The starting design, an antibody Fv, had no reliably modeled position on its target, the human probable ATP-dependent RNA helicase DDX59. All structures and binding effects described here were computed, and none was checked by experiment.

Target sequence: NVRQIILWVEDPAKKKKLFEILNDKKLFKPPVLVFVDCKLGADLLSEAVQKITGLKSISIHSEKSQIERKNILKGLLEGDYEVVVSTGVLGRGLDLISVRLVVNFDMPSSMDEYVHQIGRVGRLGQNGTAITFINNNSKRLFWDIAKRVKPTGSILPPQLLNSP

Starting design: VH: QVQLQESGPGLVKPSQTLSLTCTVSGYTFTDYWIHWVRQAPGQGLEWMGIINPSGGHTSYAQKFKDRLTISKDTSKNQVVLTMTNMDPVDTATYYCARFHFDFSTMYFDYWGHGTLVTVSS VL: DIVMTQTPLSLPVTPGEPASISCRASQSVSKFLAWYQQKPGQAPRLLIYDASNRATGIPPRFSGSGYGTDFTLTINNIESEDAAYYFCQQRSDYPITFGEGTKVEIK

Predicted starting complex, target first:
Amino acid sequence: NVRQIILWVEDPAKKKKLFEILNDKKLFKPPVLVFVDCKLGADLLSEAVQKITGLKSISIHSEKSQIERKNILKGLLEGDYEVVVSTGVLGRGLDLISVRLVVNFDMPSSMDEYVHQIGRVGRLGQNGTAITFINNNSKRLFWDIAKRVKPTGSILPPQLLNSP
Amino acid sequence: QVQLQESGPGLVKPSQTLSLTCTVSGYTFTDYWIHWVRQAPGQGLEWMGIINPSGGHTSYAQKFKDRLTISKDTSKNQVVLTMTNMDPVDTATYYCARFHFDFSTMYFDYWGHGTLVTVSS
Amino acid sequence: DIVMTQTPLSLPVTPGEPASISCRASQSVSKFLAWYQQKPGQAPRLLIYDASNRATGIPPRFSGSGYGTDFTLTINNIESEDAAYYFCQQRSDYPITFGEGTKVEIK
Repeated sequence: NVRQIILWVEDPAKKKKLFEILNDKKLFKPPVLVFVDCKLGADLLSEAVQKITGLKSISIHSEKSQIERKNILKGLLEGDYEVVVSTGVLGRGLDLISVRLVVNFDMPSSMDEYVHQIGRVGRLGQNGTAITFINNNSKRLFWDIAKRVKPTGSILPPQLLNSP
Repeated sequence: QVQLQESGPGLVKPSQTLSLTCTVSGYTFTDYWIHWVRQAPGQGLEWMGIINPSGGHTSYAQKFKDRLTISKDTSKNQVVLTMTNMDPVDTATYYCARFHFDFSTMYFDYWGHGTLVTVSS
Repeated sequence: DIVMTQTPLSLPVTPGEPASISCRASQSVSKFLAWYQQKPGQAPRLLIYDASNRATGIPPRFSGSGYGTDFTLTINNIESEDAAYYFCQQRSDYPITFGEGTKVEIK
């Protein structure tokens, strides 16, 4: 059971919105998994999270060595990291991580990927939340997003619903 | 007034080690990641690697990883490129560049003037 | 590594007319594509970031478009000062890679 929240967030406002979510005591339940579209962006955003919020944050993506990825995942399981910023699918190791909050900072390029990313929430019988930032950059997916999210009862942004 | 300035030898013999220094001013050294990019004469740009001056984290292009080290000296506001086993094909102008990060905008906003390194006997 | 292929490699232009340069990525880079101008003896100058956004101080005659694998830099109303090399650059994946460059020359 995953609560899917879709927020209309223009690219310049995404970082501020993320920090608002991370500072919201009702939404922030570590560990938090944040998905971005590029590896350099993951590295930079995780540093920004740590500097601005003080939360223990790190990036993980395929350019990290296998040893480094193992150590990051161990640290996430042991509570050494509160926020992990990741690109796409990271293989089997990440599939074992149970999180309470996923933030799709960048909307994935396909609905299949969207489903995989939100699937990291709510494992082990716990409820969880997936928050996704969307804007016109993902216009091609608006119909698919609406078809998946509307039946869940979540309120969709009017900018998405009113798009031609 | 943000400035980056590369310095180092203009001539290196084959098999020797190159050391280039990027000295920065006009901003807080640890706030921005620094990249090294080179450009062979008449050729395009080639990214070499990156350093986060805050913690010293580095990442290198695969072709350079066995002989390239990027390091920092915070007390001097400097990033240092060290590359071993130089070859004439490494002849290029070497740039350091600051990477701007506002998550809606990511690009190289300030570049050094470049320093030409010629590798020949 | 993501290969960035530019066409054409040489582009003679006439002042006052438009010109276009194409950049194709070997795999999707989403919007994460920048265009740079480089004049002889100078470091590159940022023109366009994230496919379509003009950098501060860049004249409106420069515009960028594209998403995914196919990108275009358009220079409307070419001026003589626009003679330079132009490079695309992706930042989606490590290593950061650049196109081969397009030499724009006044006829």

Binder residues are marked VH or VL and numbered sequentially along each chain, without an antibody numbering scheme. Unmarked residues belong to the target.

The first design carried VL S92A in CDR-L3, and its predicted effect was neutral. Removing the serine hydroxyl left the Fv's placement as uncertain as before, so there were no trustworthy contacts to compare. The starting sequence remained the working design.

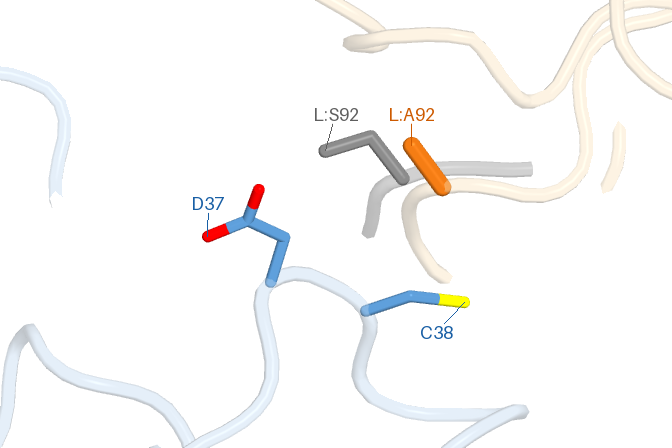
VL S92A is shown with target D37 and C38, with the old side chain in gray, the new one in orange and target residues in blue. In every panel, a dashed line is a polar contact in that particular model; a bond that most other predictions lack is treated as absent in the text.

With VH M106E in CDR-H3, the Fv was predicted to bind far better. The complex, previously unresolved, now took on a defined arrangement in which the glutamate formed a salt bridge with K15 on a target helix. Methionine has a similar reach but no charge, so pairing with the lysine plausibly helped anchor the loop. This became the working design.

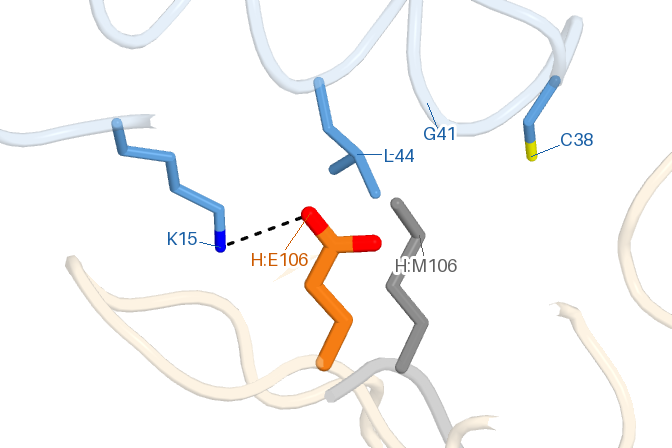
VH M106E is shown with target K15, C38, G41 and L44.

At the same position, VH E106Q was predicted to weaken binding sharply. Glutamine keeps nearly the shape of glutamate and can form hydrogen bonds, but it cannot make the salt bridge to target K15, and the placement became uncertain again. With both neutral residues faring poorly, the negative charge appeared to be what mattered. The glutamate stayed.

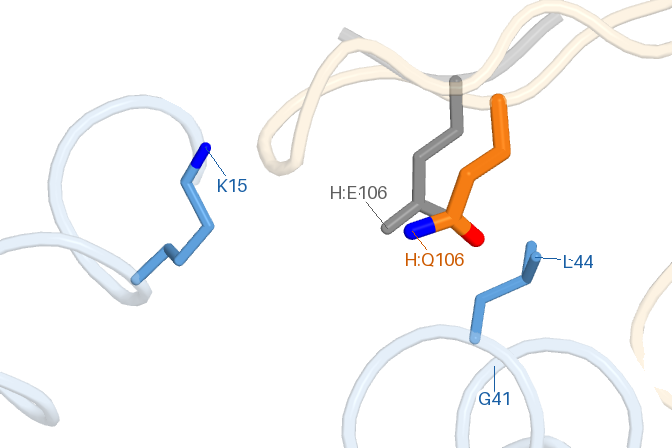
VH E106Q is shown with target K15, G41 and L44.

VL R91K, in CDR-L3, gave a design far inferior by the score. The arginine had only grazed target C38 and L40, yet with lysine the Fv could no longer be placed reliably. Those light contacts did not explain so large a loss. Since the charge was unchanged, arginine's broad guanidinium group may have supported the surrounding loops, and it was retained.

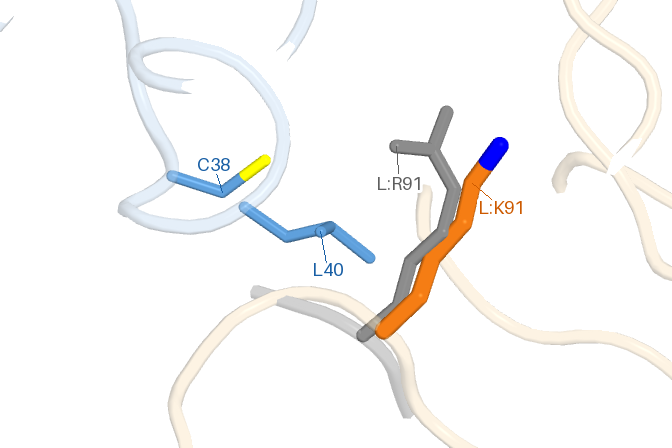
VL R91K is shown with target C38 and L40.

The predicted effect of VH W33G in CDR-H1 was strongly negative. Tryptophan had rested against target D43, L44 and E47 and formed a hydrogen bond to E47. Its large ring and polar NH suited a helix face that mixes leucine with acidic residues. Glycine offered neither feature, which probably explained why no dependable complex emerged. The working design kept its tryptophan.

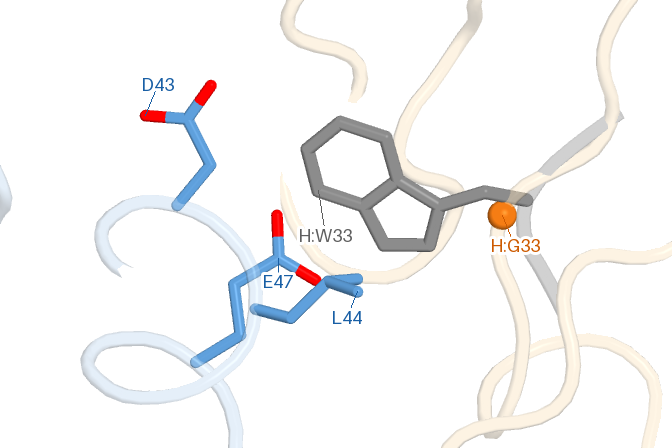
VH W33G is shown with target D43, L44 and E47.

The next design combined VH F99L in CDR-H3 with VL I96L in CDR-L3 and was predicted to bind better. VH L99 lay against target L40 and L44, as the phenylalanine had, while VL L96 kept the isoleucine's glancing contact with L40. Elsewhere, VH W33 gained packing against L40 and VH E106 against L44, although VL S92 lost a hydrogen bond to the backbone of D37. The reshaped hydrophobic side chains may have let their neighbors settle around the two target leucines. Neither mutation was tested alone, and both entered the working design.

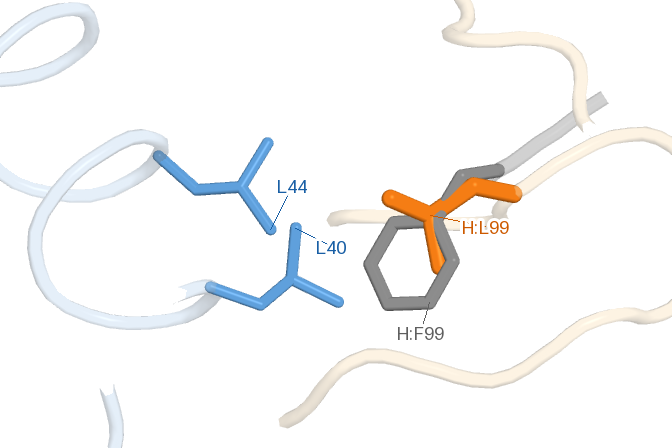
VH F99L is shown with target L40 and L44.

VH F101Q, in CDR-H3, was predicted to be harmful. The phenyl ring had spanned two target helices, contacting K15, L44 and A48, whereas glutamine only brushed K15, L44 and E47. VL L96 made firmer contact with L40, but VL K31 came near the similarly charged K14. A polar amide seemed a poor substitute for a ring on this largely nonpolar patch, and the mutation was dropped.

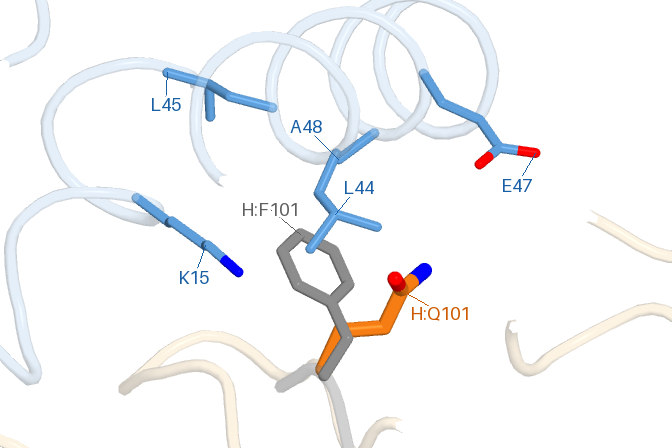
VH F101Q is shown with target K15, L44, L45, E47 and A48.

In CDR-L1, VL F32M was predicted to weaken binding greatly. Phenylalanine had covered D37 and C38 in a target loop, and with methionine the binding arrangement became uncertain. Both side chains are hydrophobic, which suggested that this loop needed the flat, rigid surface of a ring more than a flexible chain. VL F32 was kept.

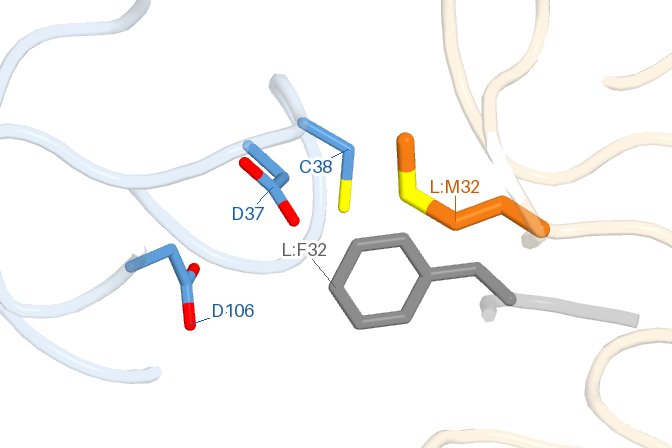
VL F32M is shown with target D37, C38 and D106.

The design with VH T105Q in CDR-H3 was about level with the working design by the score. Threonine had made marginal contact with target K15, and glutamine made equally light contact with P12 and K15. VH W33 traded packing against L40 for E47, and VH E106 gained packing against K15. These shifts brought no clear net benefit, so the mutation was not adopted.

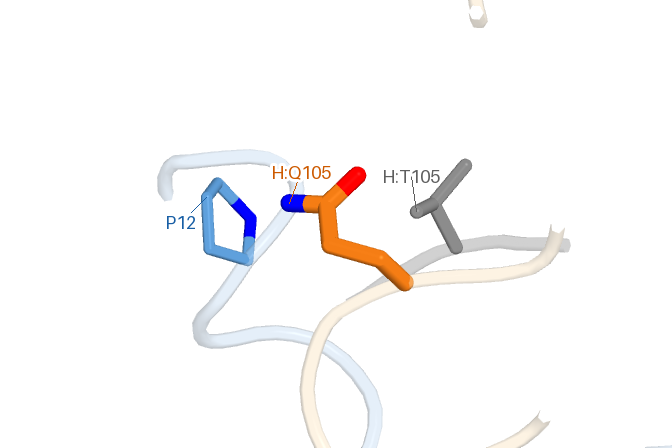
VH T105Q is shown with target P12.

VH T105G, at the same site, had a large positive predicted effect. Glycine still only skimmed target K15, while VH F103 gained contact with K16 and VH S104 lost contact with P12. The contacts alone did not account for the size of the gain. Glycine permits backbone conformations that are difficult for both threonine and glutamine, so it may have let the loop turn with less strain. It joined the working design.

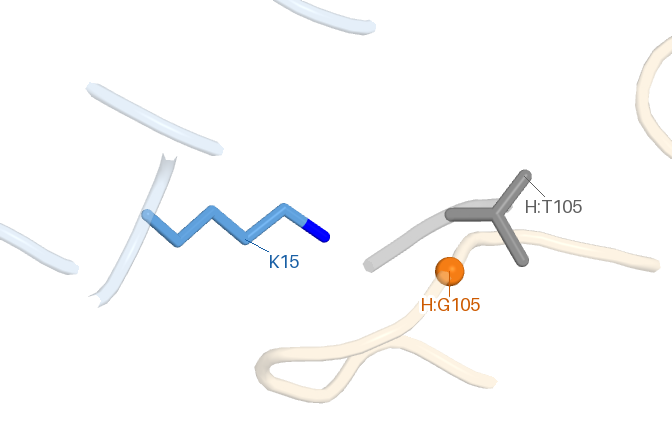
VH T105G is shown with target K15.

VL K31Y in CDR-L1 was predicted to be harmless, without offering an advantage. Lysine had both packed against target D11 and formed a salt bridge with it, and tyrosine preserved only the packing. Meanwhile, VH F103 exchanged contact with K16 for I52, and VH E106 gained packing against K15. Either the salt bridge contributed little or these changes offset its loss. The working design was unchanged.

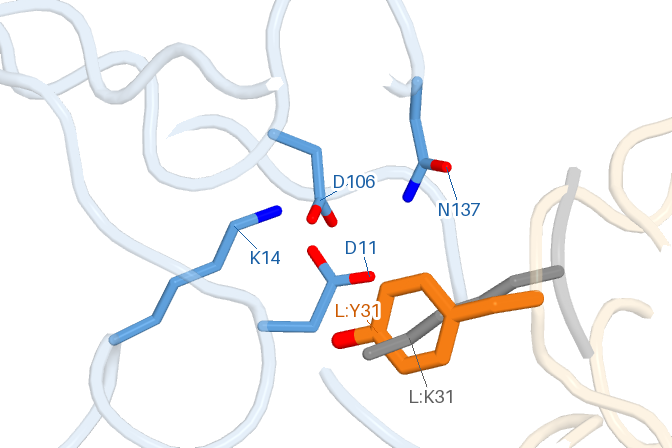
VL K31Y is shown with target D11, K14, D106 and N137.

A design pairing VH F103Q in CDR-H3 with VL Y94E in CDR-L3 was predicted to bind far worse. VH F103 had lain against target K15, K16 and F19. VL Y94 had contacted K39, L40 and E63 and formed a hydrogen bond to D43. With both rings replaced, the Fv had no dependable placement. Lost packing was a likely cause, and the new glutamate may also have been repelled by D43 and E63. The two effects could not be separated, and neither mutation was kept.

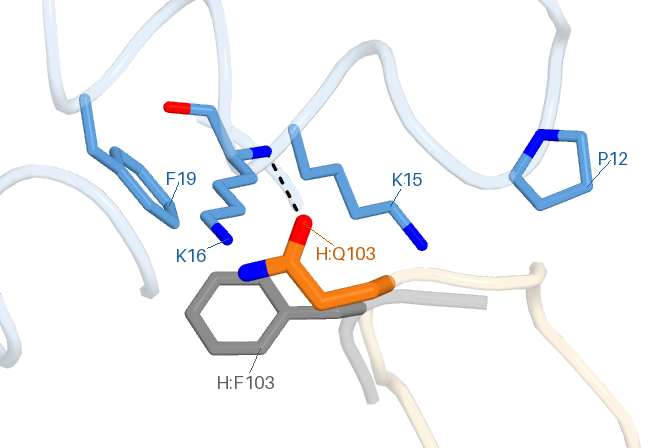
VH F103Q is shown with target P12, K15, K16 and F19.

VL K31H left predicted binding essentially unchanged. Histidine stayed against target D11, with a hydrogen bond in place of the lysine's salt bridge. New salt bridges appeared from VH D31 to target K51 and from VH K65 to target E63, and VH F101 reached L45, while VH F103 lost K16. The added contacts did not amount to a better design, so lysine stayed. As with tyrosine, the result suggested that this position did not strictly require a positive charge.

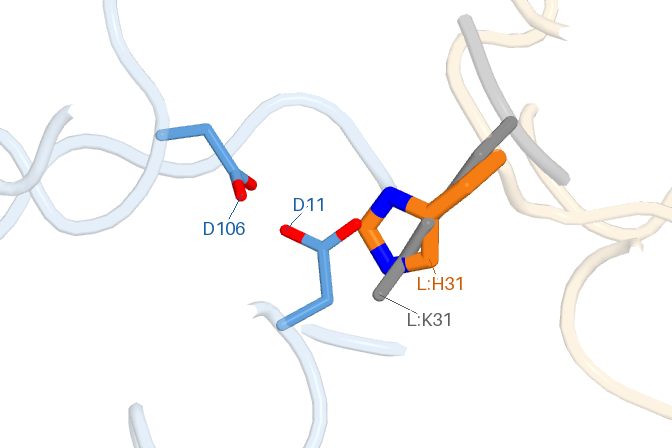
VL K31H is shown with target D11 and D106.

Together, VH F101W in CDR-H3 and VL K31R in CDR-L1 were predicted to strengthen binding. Tryptophan kept the phenylalanine's contacts with target K15, L44 and A48 and extended to I52. Arginine preserved the packing and salt bridge at D11 and added a salt bridge to target D106, though it lay near the positive K14. VH F103 also reached I52, VH G105 formed a backbone hydrogen bond to K15, and VH E106 packed against that lysine. Broader hydrophobic coverage, the added charge pairing or both could have produced the gain. The pair was carried into the working design.

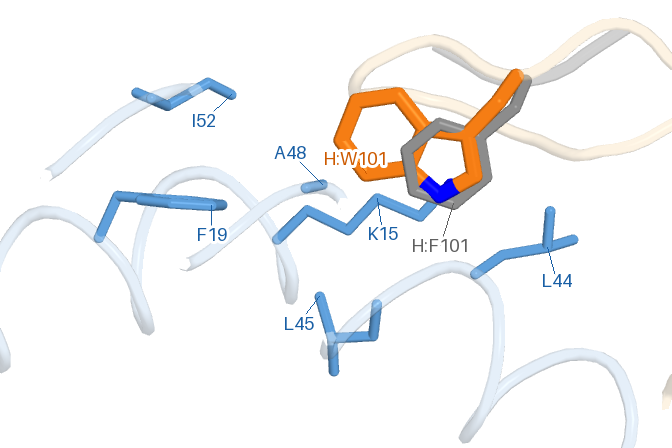
VH F101W is shown with target K15, F19, L44, L45, A48 and I52.

VH W101L made the design inferior by the score. Of the tryptophan's partners, leucine retained only target L44, and the contacts just gained by VH F103, VH G105 and VH E106 disappeared. VL S30 picked up packing and a hydrogen bond with D37, and VL L96 pressed more closely on L40, but these did not compensate. Taken with the glutamine result, this suggested that the site needed a broad aromatic side chain and that hydrophobicity alone was insufficient. Tryptophan was retained.

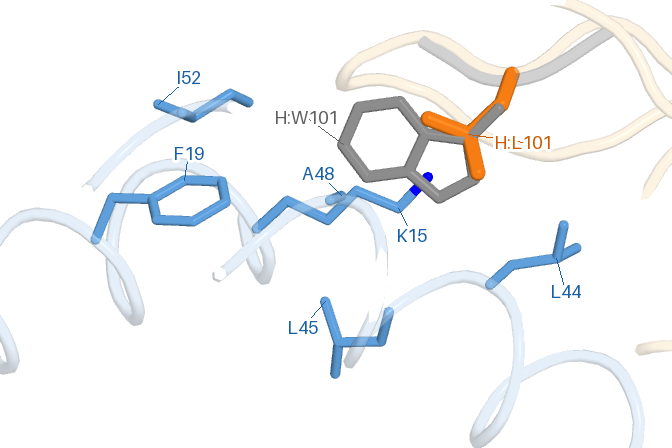
VH W101L is shown with target K15, F19, L44, L45, A48 and I52.

The best design overall carried VH F99L, VH F101W, VH T105G and VH M106E, together with VL K31R and VL I96L. It was predicted to bind far better than the start, and its interface was modeled with confidence.

Final design: VH: QVQLQESGPGLVKPSQTLSLTCTVSGYTFTDYWIHWVRQAPGQGLEWMGIINPSGGHTSYAQKFKDRLTISKDTSKNQVVLTMTNMDPVDTATYYCARLHWDFSGEYFDYWGHGTLVTVSS VL: DIVMTQTPLSLPVTPGEPASISCRASQSVSRFLAWYQQKPGQAPRLLIYDASNRATGIPPRFSGSGYGTDFTLTINNIESEDAAYYFCQQRSDYPLTFGEGTKVEIK

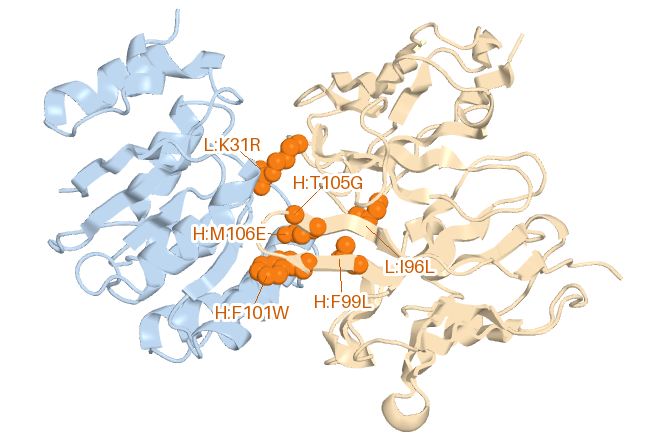
The whole final complex is shown with the target in pale blue, the binder in pale orange and the side chains that differ from the start as orange spheres.

On this target, the predictions favored a CDR-H3 that surrounded K15 and covered the neighboring hydrophobic helix face. VH E106 supplied the negative charge, the backbones of VH D102 and VH G105 supplied hydrogen bonds, and the rings of VH W101 and VH F103 lay along the lysine while together covering F19, L44, A48 and I52. Glycine was the preferred residue of those tried at VH 105. Target L40 and L44 were met by VH L99, favored in combination with VL L96, and by VH W33, which joined VH N52 in hydrogen bonding to E47.

In the light chain, the predictions favored an aromatic ring at VL 32 against D37 and C38, and arginine at VL 91. VL Y94 and the acidic VL D93 engaged the region around K39. VL 31 was more tolerant, and arginine there reached both D11 and D106, although its benefit was seen only alongside VH F101W. The changes to avoid, by these predictions, were neutralizing VH E106, replacing the rings at VH 33, VH 101 or VL 32 with smaller or more flexible residues, exchanging VL R91 for lysine, and substituting polar side chains for the rings of VH F103 and VL Y94 together.